The starting design is a 123-residue nanobody modelled against the bacterial ribosomal silencing factor RsfS, with its CDRs laid across the target's strands and neighbouring loops.

Target sequence: MNVEEKAKRCAELAGDYKAEQIVLLNVQGLCSYADYFVICSGRSTRQVQGIADHIEQEMKKHGIRPLGVEGLREGHWVLMDYDDVIVHIFYEPIREIYDLEGLWIDAKTEYLSTVQG

Starting design: EVQLVESGGGLVQPGGSLRLSCAASGFIFRIATLSWVRQAPGKGLEWVATINFDGSETDYVDSVQGRFTISRDNAKKSLYLQMNSLRAEDTAVYYCAREIPFGTAGSGLYDKRGQGTLVTVSS

Computed backbone of the complex, before any changes:
């Protein structure tokens, strides 16, 4: 699984657990420790925790484990380190404080939403 | 739980040396930009030094340039500050701090900080 596929898979899994405002940022050439950020929100701290657990469980089925996970206990801002992909899962009000897309204004951005077929 | 625990402070004479350590746990150390900040008695916080995620870039406030050296050991999840040629003006509580975890050194936005270690430089 290449890095872009890994990032998109994490974004899809977040969407499966009803994450909102799912954004992929291509930070290649802008960030030296990662190629992609996946940023999304949950409406409650429990939903944030659920999104993180769902991603971890489903990625593990494909043999992909995070190098580290941070913030899961509180559910305010969960960081999942998938090496070249970093996943950020915010409790919605916390996301507004940090404006992460604004910090990476030069990054190529993709927005993902629930698709109705 | 996030922890940053500073140690190595103490009383030292002017011209002396101290080495501060910061032990980190509960966050993703390998991607973190880390800083030392200090607070002199009755003063605000002052940035001292910053080191990027792999130690390849460091920066210092002018007043400590050439006297202090910031370093990190990612395997031990530890940050260090070697302080040489200490002056009375370096007297402060020194804090280990993490910048917001997007790897951009020098943002000046810290989201995690330790309890501090006191350095007193006095005859």
């Amino acid at each position: 699984m290449n890095v872009e596929e890994k990032a998109k898979r994490c974004a899809e899994l977040a969407g499966d657990y009803k994450a909102e405002q799912i954004v992929l940022l291509n930070v290649q050439g802008l960030c030296s420790y990662a190629d992609y950020f996946v940023i999304c929100s949950g409406r409650s701290t429990r939903q944030v925790q659920g999104i993180a657990d769902h991603i971890e469980q489903e990625m593990k089925k494909h043999g992909i484990r995070p190098l580290g996970v941070e913030g899961l206990r509180e559910g305010h801002w969960v960081l999942m380190d998938y090496d070249d992909v970093i996943v950020h899962i915010f409790y919605e009000p916390i996301r507004e404080i940090y404006d992460l897309e604004g910090l990476w204004i030069d990054a190529k951005t993709e927005y993902l939403s629930t698709v109705q077929g | 739980e996030v922890q940053l625990v500073e140690s190595g402070g103490g009383l030292v004479q002017p011209g002396g040396s101290l080495r501060l350590s910061c032990a980190a746990s509960g966050f993703i150390f390998r991607i973190a930009t880390l800083s030392w900040v200090r607070q002199a008695p009755g003063k605000g916080l002052e940035w001292v030094a910053t080191i990027n995620f792999d130690g390849s870039e460091t920066d210092y406030v002018d007043s400590v340039q050439g006297r202090f050296t910031i370093s990190r050991d990612n395997a031990k999840k530890s940050l260090y500050l070697q302080m040489n040629s200490l002056r009375a003006e370096d007297t402060a509580v020194y804090y280990c701090a993490r910048e917001i975890p997007f790897g951009t050194a020098g943002s000046g936005l810290y989201d995690k900080r330790g309890q501090g270690t006191l350095v007193t430089v006095s005859s």

Numbering runs sequentially along each chain. From CDR1, Ile28 rests on the strands, and Arg30 pairs with the target's Asp81 and Asp83. From CDR2, Phe53 covers a target loop. CDR3 sets Arg98 against the target's Glu70, and Ile100, Pro101 and Phe102 against a largely hydrophobic surface around its Trp77. All structures here are computer models, and all binding effects are predicted from them, not measured.

## Variant 1

The binder takes Ile28 to Asn, Arg30 to Lys, Arg98 to Lys and Phe102 to Val. The arginines form salt bridges, Ile28 touches the target's Leu79, and Phe102 sits among its Phe37, Trp77 and His88. This variant is predicted to engage the target far less strongly than the start. No reliable pose emerges, and the four effects cannot be separated.

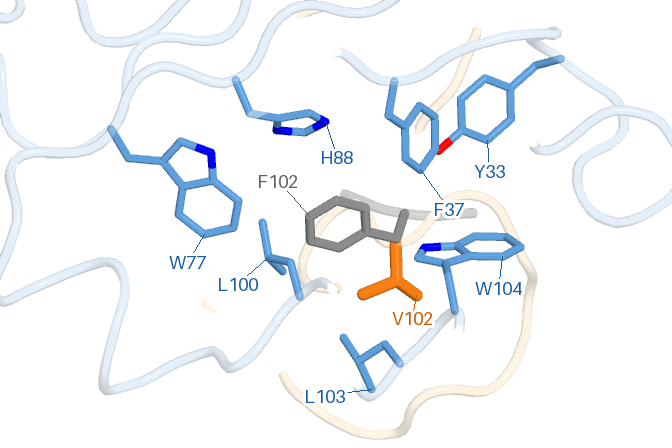
Phe102 to Val, overlaid on the earlier pose, with the old side chain gray, the new one orange and target residues including Phe37, Trp77 and His88 blue. Dashes in these pictures mark polar contacts in a single prediction; the text goes by what most predictions agree on, which may be fewer bonds.

## Variant 2

Arg30 to Lys comes with Pro101 to Tyr. Arg30 bridges the target's aspartates, while Pro101 lies against its Trp77 and Leu79 and makes a backbone hydrogen bond to its Tyr33. The binder is expected to hold on far more loosely than the start. Tyrosine may crowd the proline's site, but the pose is uncertain and either change could be responsible.

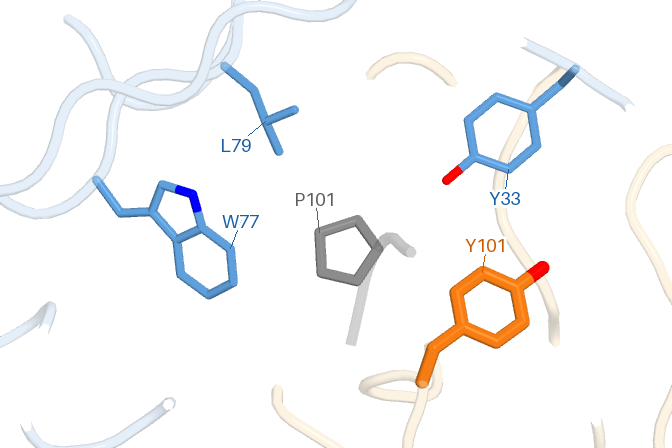
Pro101 to Tyr, overlaid on the earlier pose, with target Tyr33, Trp77 and Leu79.

## Variant 3

Phe53 to Thr removes a ring resting on the target's Ser32 and Tyr33. Relative to the start, predicted complex formation seems about unchanged, and the substitution is not kept. Threonine still touches Tyr33 and hydrogen-bonds to Ser32, perhaps compensating for the ring. Elsewhere, the binder's Arg30 trades its salt bridge with Asp83 for a hydrogen bond to the Tyr33 backbone, and Phe102 loses the target's Trp104.

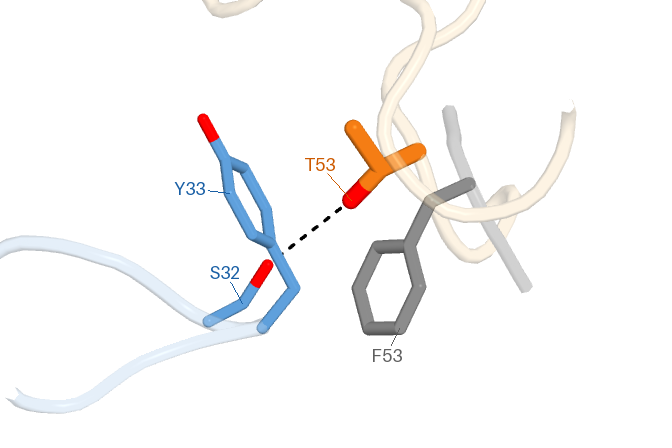
Phe53 to Thr beside target Ser32 and Tyr33.

## Variant 4

CDR3 takes Phe102 to His, Gly103 to Ala, Thr104 to Val and Asp111 to Asn. Phe102 occupies the hydrophobic patch, the Gly103 backbone bonds to the target's Tyr33, and the other two only graze the target. Predicted engagement is weaker than for the start. A more polar ring may suit the patch poorly, though there is no dependable pose and histidine is not tested alone.

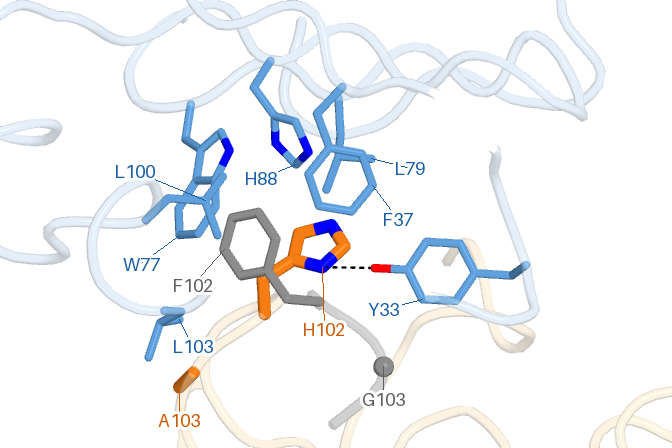
Phe102 to His and Gly103 to Ala near target Tyr33, Phe37 and Trp77.

## Variant 5

This combines Phe27 to Pro, Ile28 to Leu, Arg30 to Thr and Phe102 to Thr. Phe27 and Ile28 touch the target's Glu70, Arg30 its aspartates, and Phe102 its hydrophobic patch. The modelled hold is far looser than the start's. The binder cannot be placed reliably, but losing a charge and a large nonpolar group together is plausibly costly.

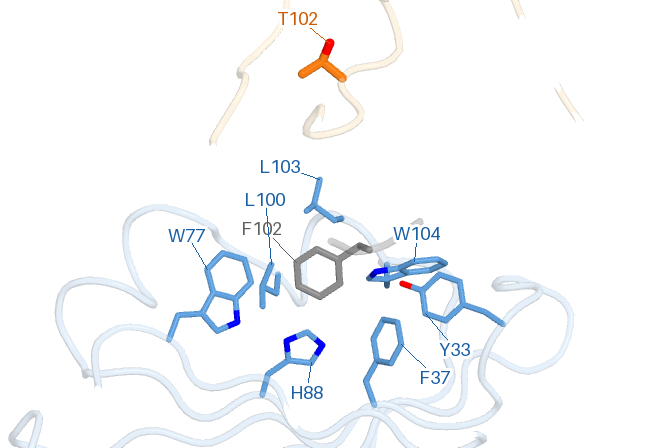
Phe102 to Thr, overlaid on the earlier pose, among target Phe37, Trp77 and His88.

## Variant 6

Asp111 to Phe replaces a binder residue that only brushes the target's Trp77. Relative to the start, it is predicted to disfavor complex formation. The pose is unresolved, and the slight original contact does not explain the loss.

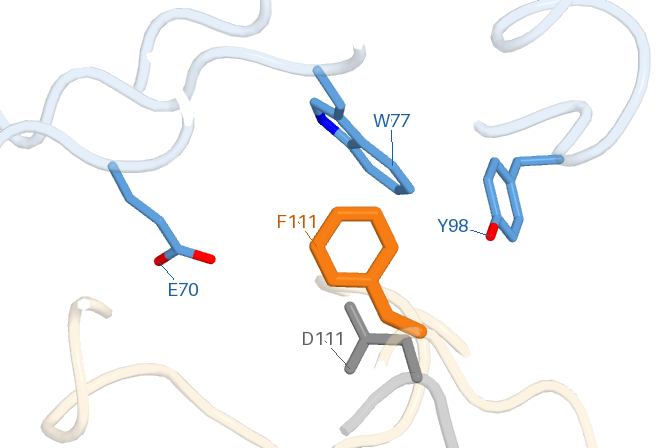
Asp111 to Phe with target Glu70, Trp77 and Tyr98.

## Variant 7

Arg30 to His changes the side chain that lies along the target's Leu67, pairs with Asp81 and Asp83, and hydrogen-bonds to the Asp83 backbone. The variant is computed to engage less strongly than the start. Its geometry is uncertain, but histidine, shorter and mostly neutral, probably cannot replace those salt bridges.

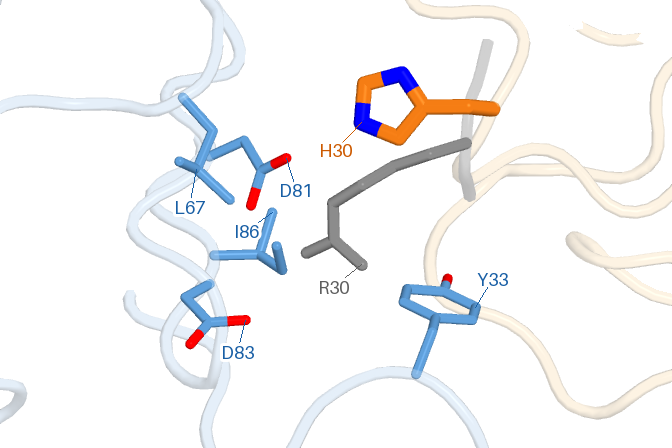
Arg30 to His near target Leu67, Asp81 and Asp83.

## Variant 8

Arg98 to Ala and Gly103 to Ser alter the binder's partners for the target's Glu70 and Tyr33, respectively. The expected hold is far looser than the start's, with no trustworthy pose. Alanine cannot form the salt bridge, a plausible cause, though serine may contribute.

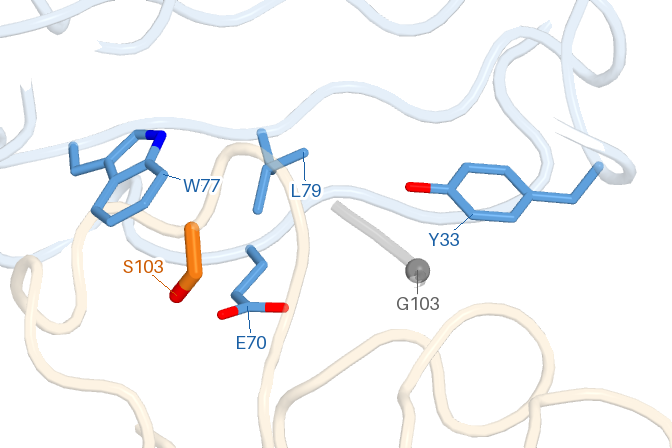
Gly103 to Ser, overlaid on the earlier pose, with target Tyr33, Glu70 and Trp77.

## Variant 9

Arg30 to Phe puts a ring where arginine meets the target's Leu67 and aspartates. Relative to the start, the prediction strongly disfavors complex formation. No clear pose results; presumably any packing on Leu67 cannot repay the lost charge pairing.

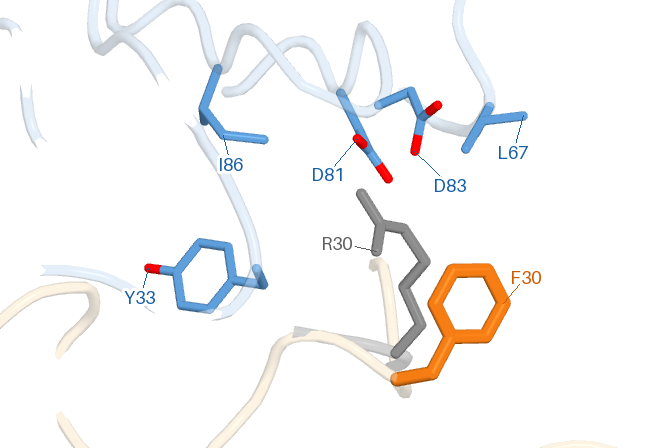
Arg30 to Phe, overlaid on the earlier pose, near target Leu67, Asp81 and Asp83.

## Variant 10

Arg30 to Lys and Phe102 to Leu change the binder residues facing the aspartates and the hydrophobic patch. Predicted engagement is weaker than for the start, and the placement is uncertain. Lysine keeps the charge but lacks arginine's broad hydrogen-bonding group, and leucine differs in shape from phenylalanine, so either might matter.

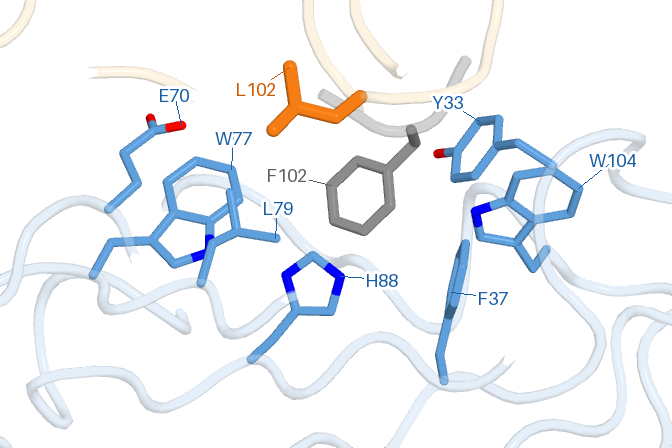
Phe102 to Leu, overlaid on the earlier pose, among target Phe37, Trp77 and His88.

## Variant 11

The substitutions are Arg30 to Tyr, Ile31 to Val, Arg98 to Asn and Phe102 to Val. They affect both salt-bridging arginines, Ile31's contact with the target's Tyr33, and the ring in the patch. The binder is predicted to hold on far more loosely than the start. Losing both charges may contribute, though no firm pose confirms it.

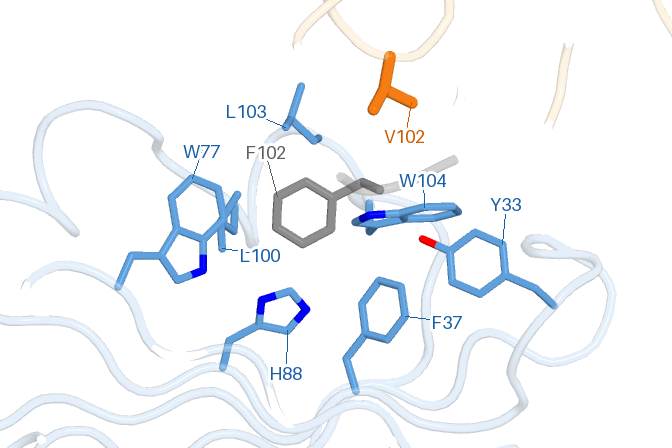
Phe102 to Val, overlaid on the earlier pose, with target Phe37, Trp77 and Leu100.

## Variant 12

Phe27 to Leu trims a CDR1 side chain lying against the target's Glu70. Relative to the start, it is predicted to favor complex formation, and this becomes the best design so far. Leucine scarcely reaches Glu70, while the binder's Val2 now packs there. Its Asp111 also comes near Glu70, which should be repulsive, so the contacts do not readily explain the gain.

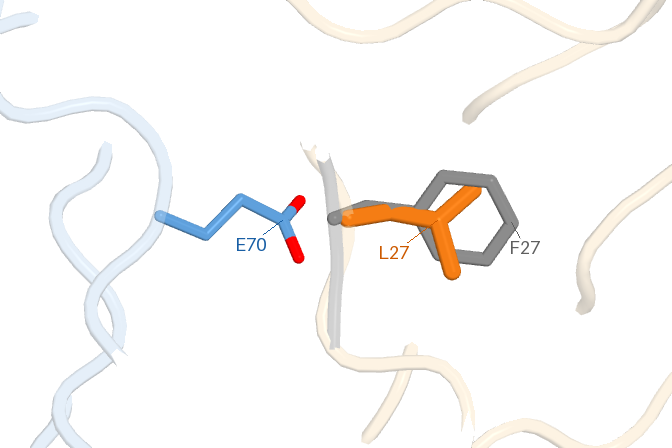
Phe27 to Leu beside target Glu70.

## Variant 13

With Leu27 carried forward, Arg30 to His again replaces the partner of the target's aspartates. This variant is predicted to engage far less strongly than the best design so far. It has no settled pose, and lost salt bridges remain the likely reason.

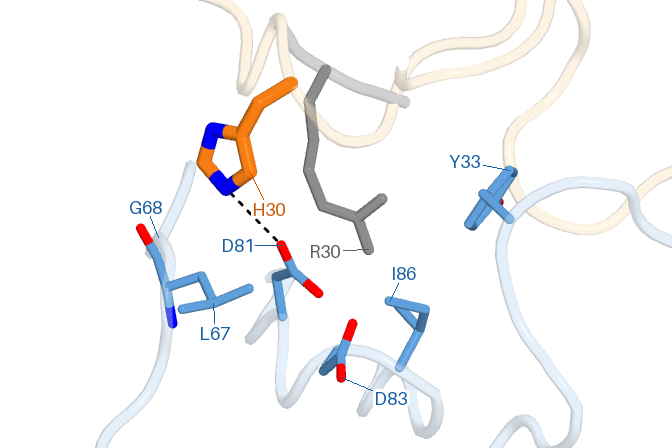
Arg30 to His with target Leu67, Gly68, Asp81 and Asp83.

## Variant 14

The binder takes Ile28 to Val, Phe53 to Asp, Phe102 to Ile and Gly103 to Leu. In the Leu27 design, Ile28 lies along the target's Gly68 to Glu70, and Phe53 on its Ser32 and Tyr33. Phe102 touches a patch including the target's Leu25, Phe37 and Ile39, while Gly103 skims its Leu103 and Trp104. Afterwards, the binder is expected to hold on more tightly than the best design so far, and all four substitutions are kept.

Val28 retains the backbone hydrogen bond to Glu70, and Asp53 bonds to Ser32. Ile102 gives up packing on Leu25 and Trp104 but reaches the target's Trp77 and Phe90, keeping a backbone bond to Trp104. The binder's new Leu103 meets the target's Leu103, and its Ile31 gains the target's Leu79. Better hydrophobic packing may explain the result, but no single change can take the credit.

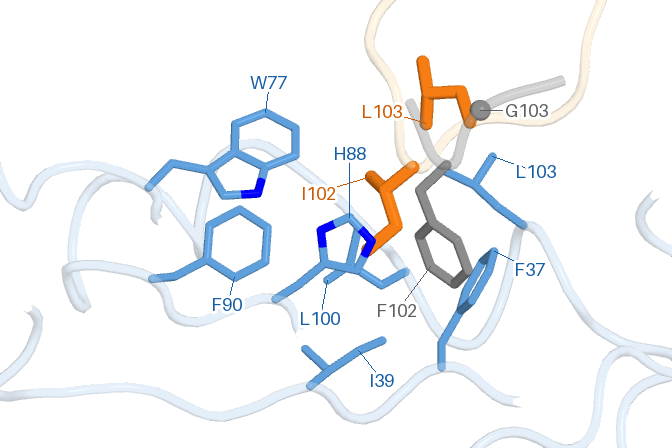
Phe102 to Ile and Gly103 to Leu among target Phe37, Trp77, Phe90 and Leu103.

## Variant 15

Arg30 to Ser shortens the residue still spanning the target's Leu67, Asp81 and Asp83. Relative to the best design so far, it is computed to disfavor complex formation strongly, and is dropped. Serine makes only a glancing contact with Asp81, and the missing salt bridges and packing probably account for the loss.

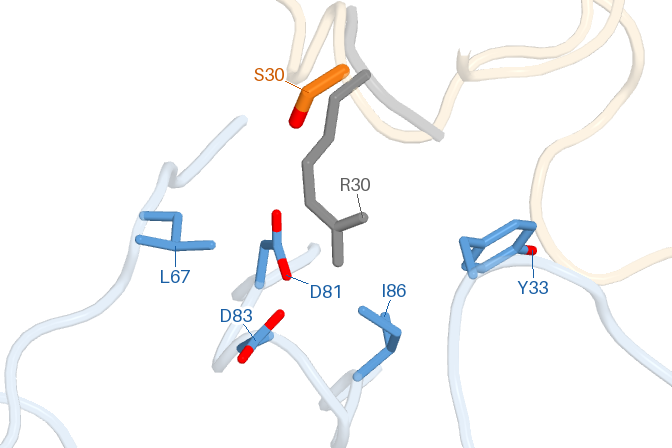
Arg30 to Ser near target Leu67, Asp81 and Asp83.

## Variant 16

Asp53 to Phe accompanies Thr104 to Pro. Asp53 bonds to the target's Ser32 and touches its Tyr33, while Thr104 rests on its Trp104. The variant is predicted to engage more strongly than the best design so far, and both changes are kept. The restored Phe53 covers Ser32 and Tyr33, and Pro104 touches the target's Leu103 as well as Trp104. Added packing or a stiffer CDR3 may help, though neither substitution is isolated.

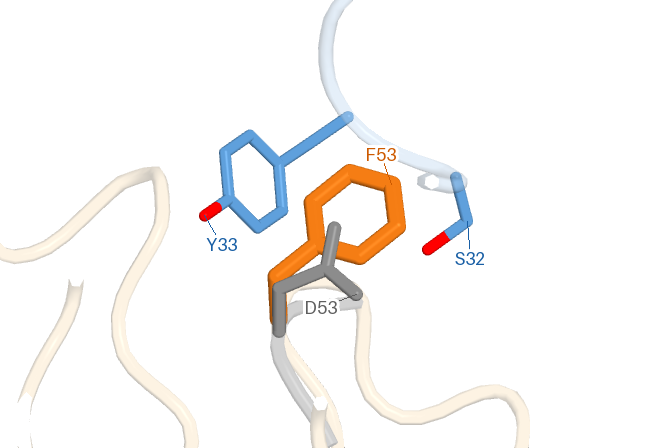
Asp53 to Phe beside target Ser32 and Tyr33.

## The design and its target

Variant 16 is the overall best, predicted to bind far better than the start, with a confidently modelled interface. It carries Phe27 to Leu, Ile28 to Val, Phe102 to Ile, Gly103 to Leu and Thr104 to Pro.

Final design: EVQLVESGGGLVQPGGSLRLSCAASGLVFRIATLSWVRQAPGKGLEWVATINFDGSETDYVDSVQGRFTISRDNAKKSLYLQMNSLRAEDTAVYYCAREIPILPAGSGLYDKRGQGTLVTVSS

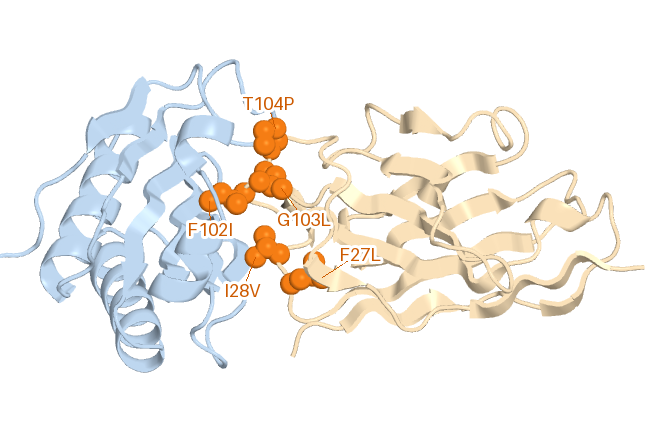
The final complex, with the target pale blue, the binder pale orange and side chains differing from the start as orange spheres.

The predictions favor a binder that pairs with this target's acidic residues while covering its hydrophobic surface. The clearest preference is arginine at binder position 30, facing Asp81 and Asp83: histidine, phenylalanine and serine each weaken predicted binding on their own. Arg98, opposite the target's Glu70, also looks worth keeping, although it is only ever changed alongside other residues.

For packing, the models favor aliphatic side chains at binder positions 28 and 31, and a nonpolar CDR3 stretch of Ile100, Pro101, Ile102, Leu103 and Pro104 over the surface running from the target's Trp77 to its Trp104. The support is for that combination, not for each residue separately. Leucine is preferred to phenylalanine at binder position 27, while position 53 accepts either phenylalanine or threonine. The predictions argue against removing the arginines, against phenylalanine at binder position 111 and, more tentatively, against small or polar side chains at 102.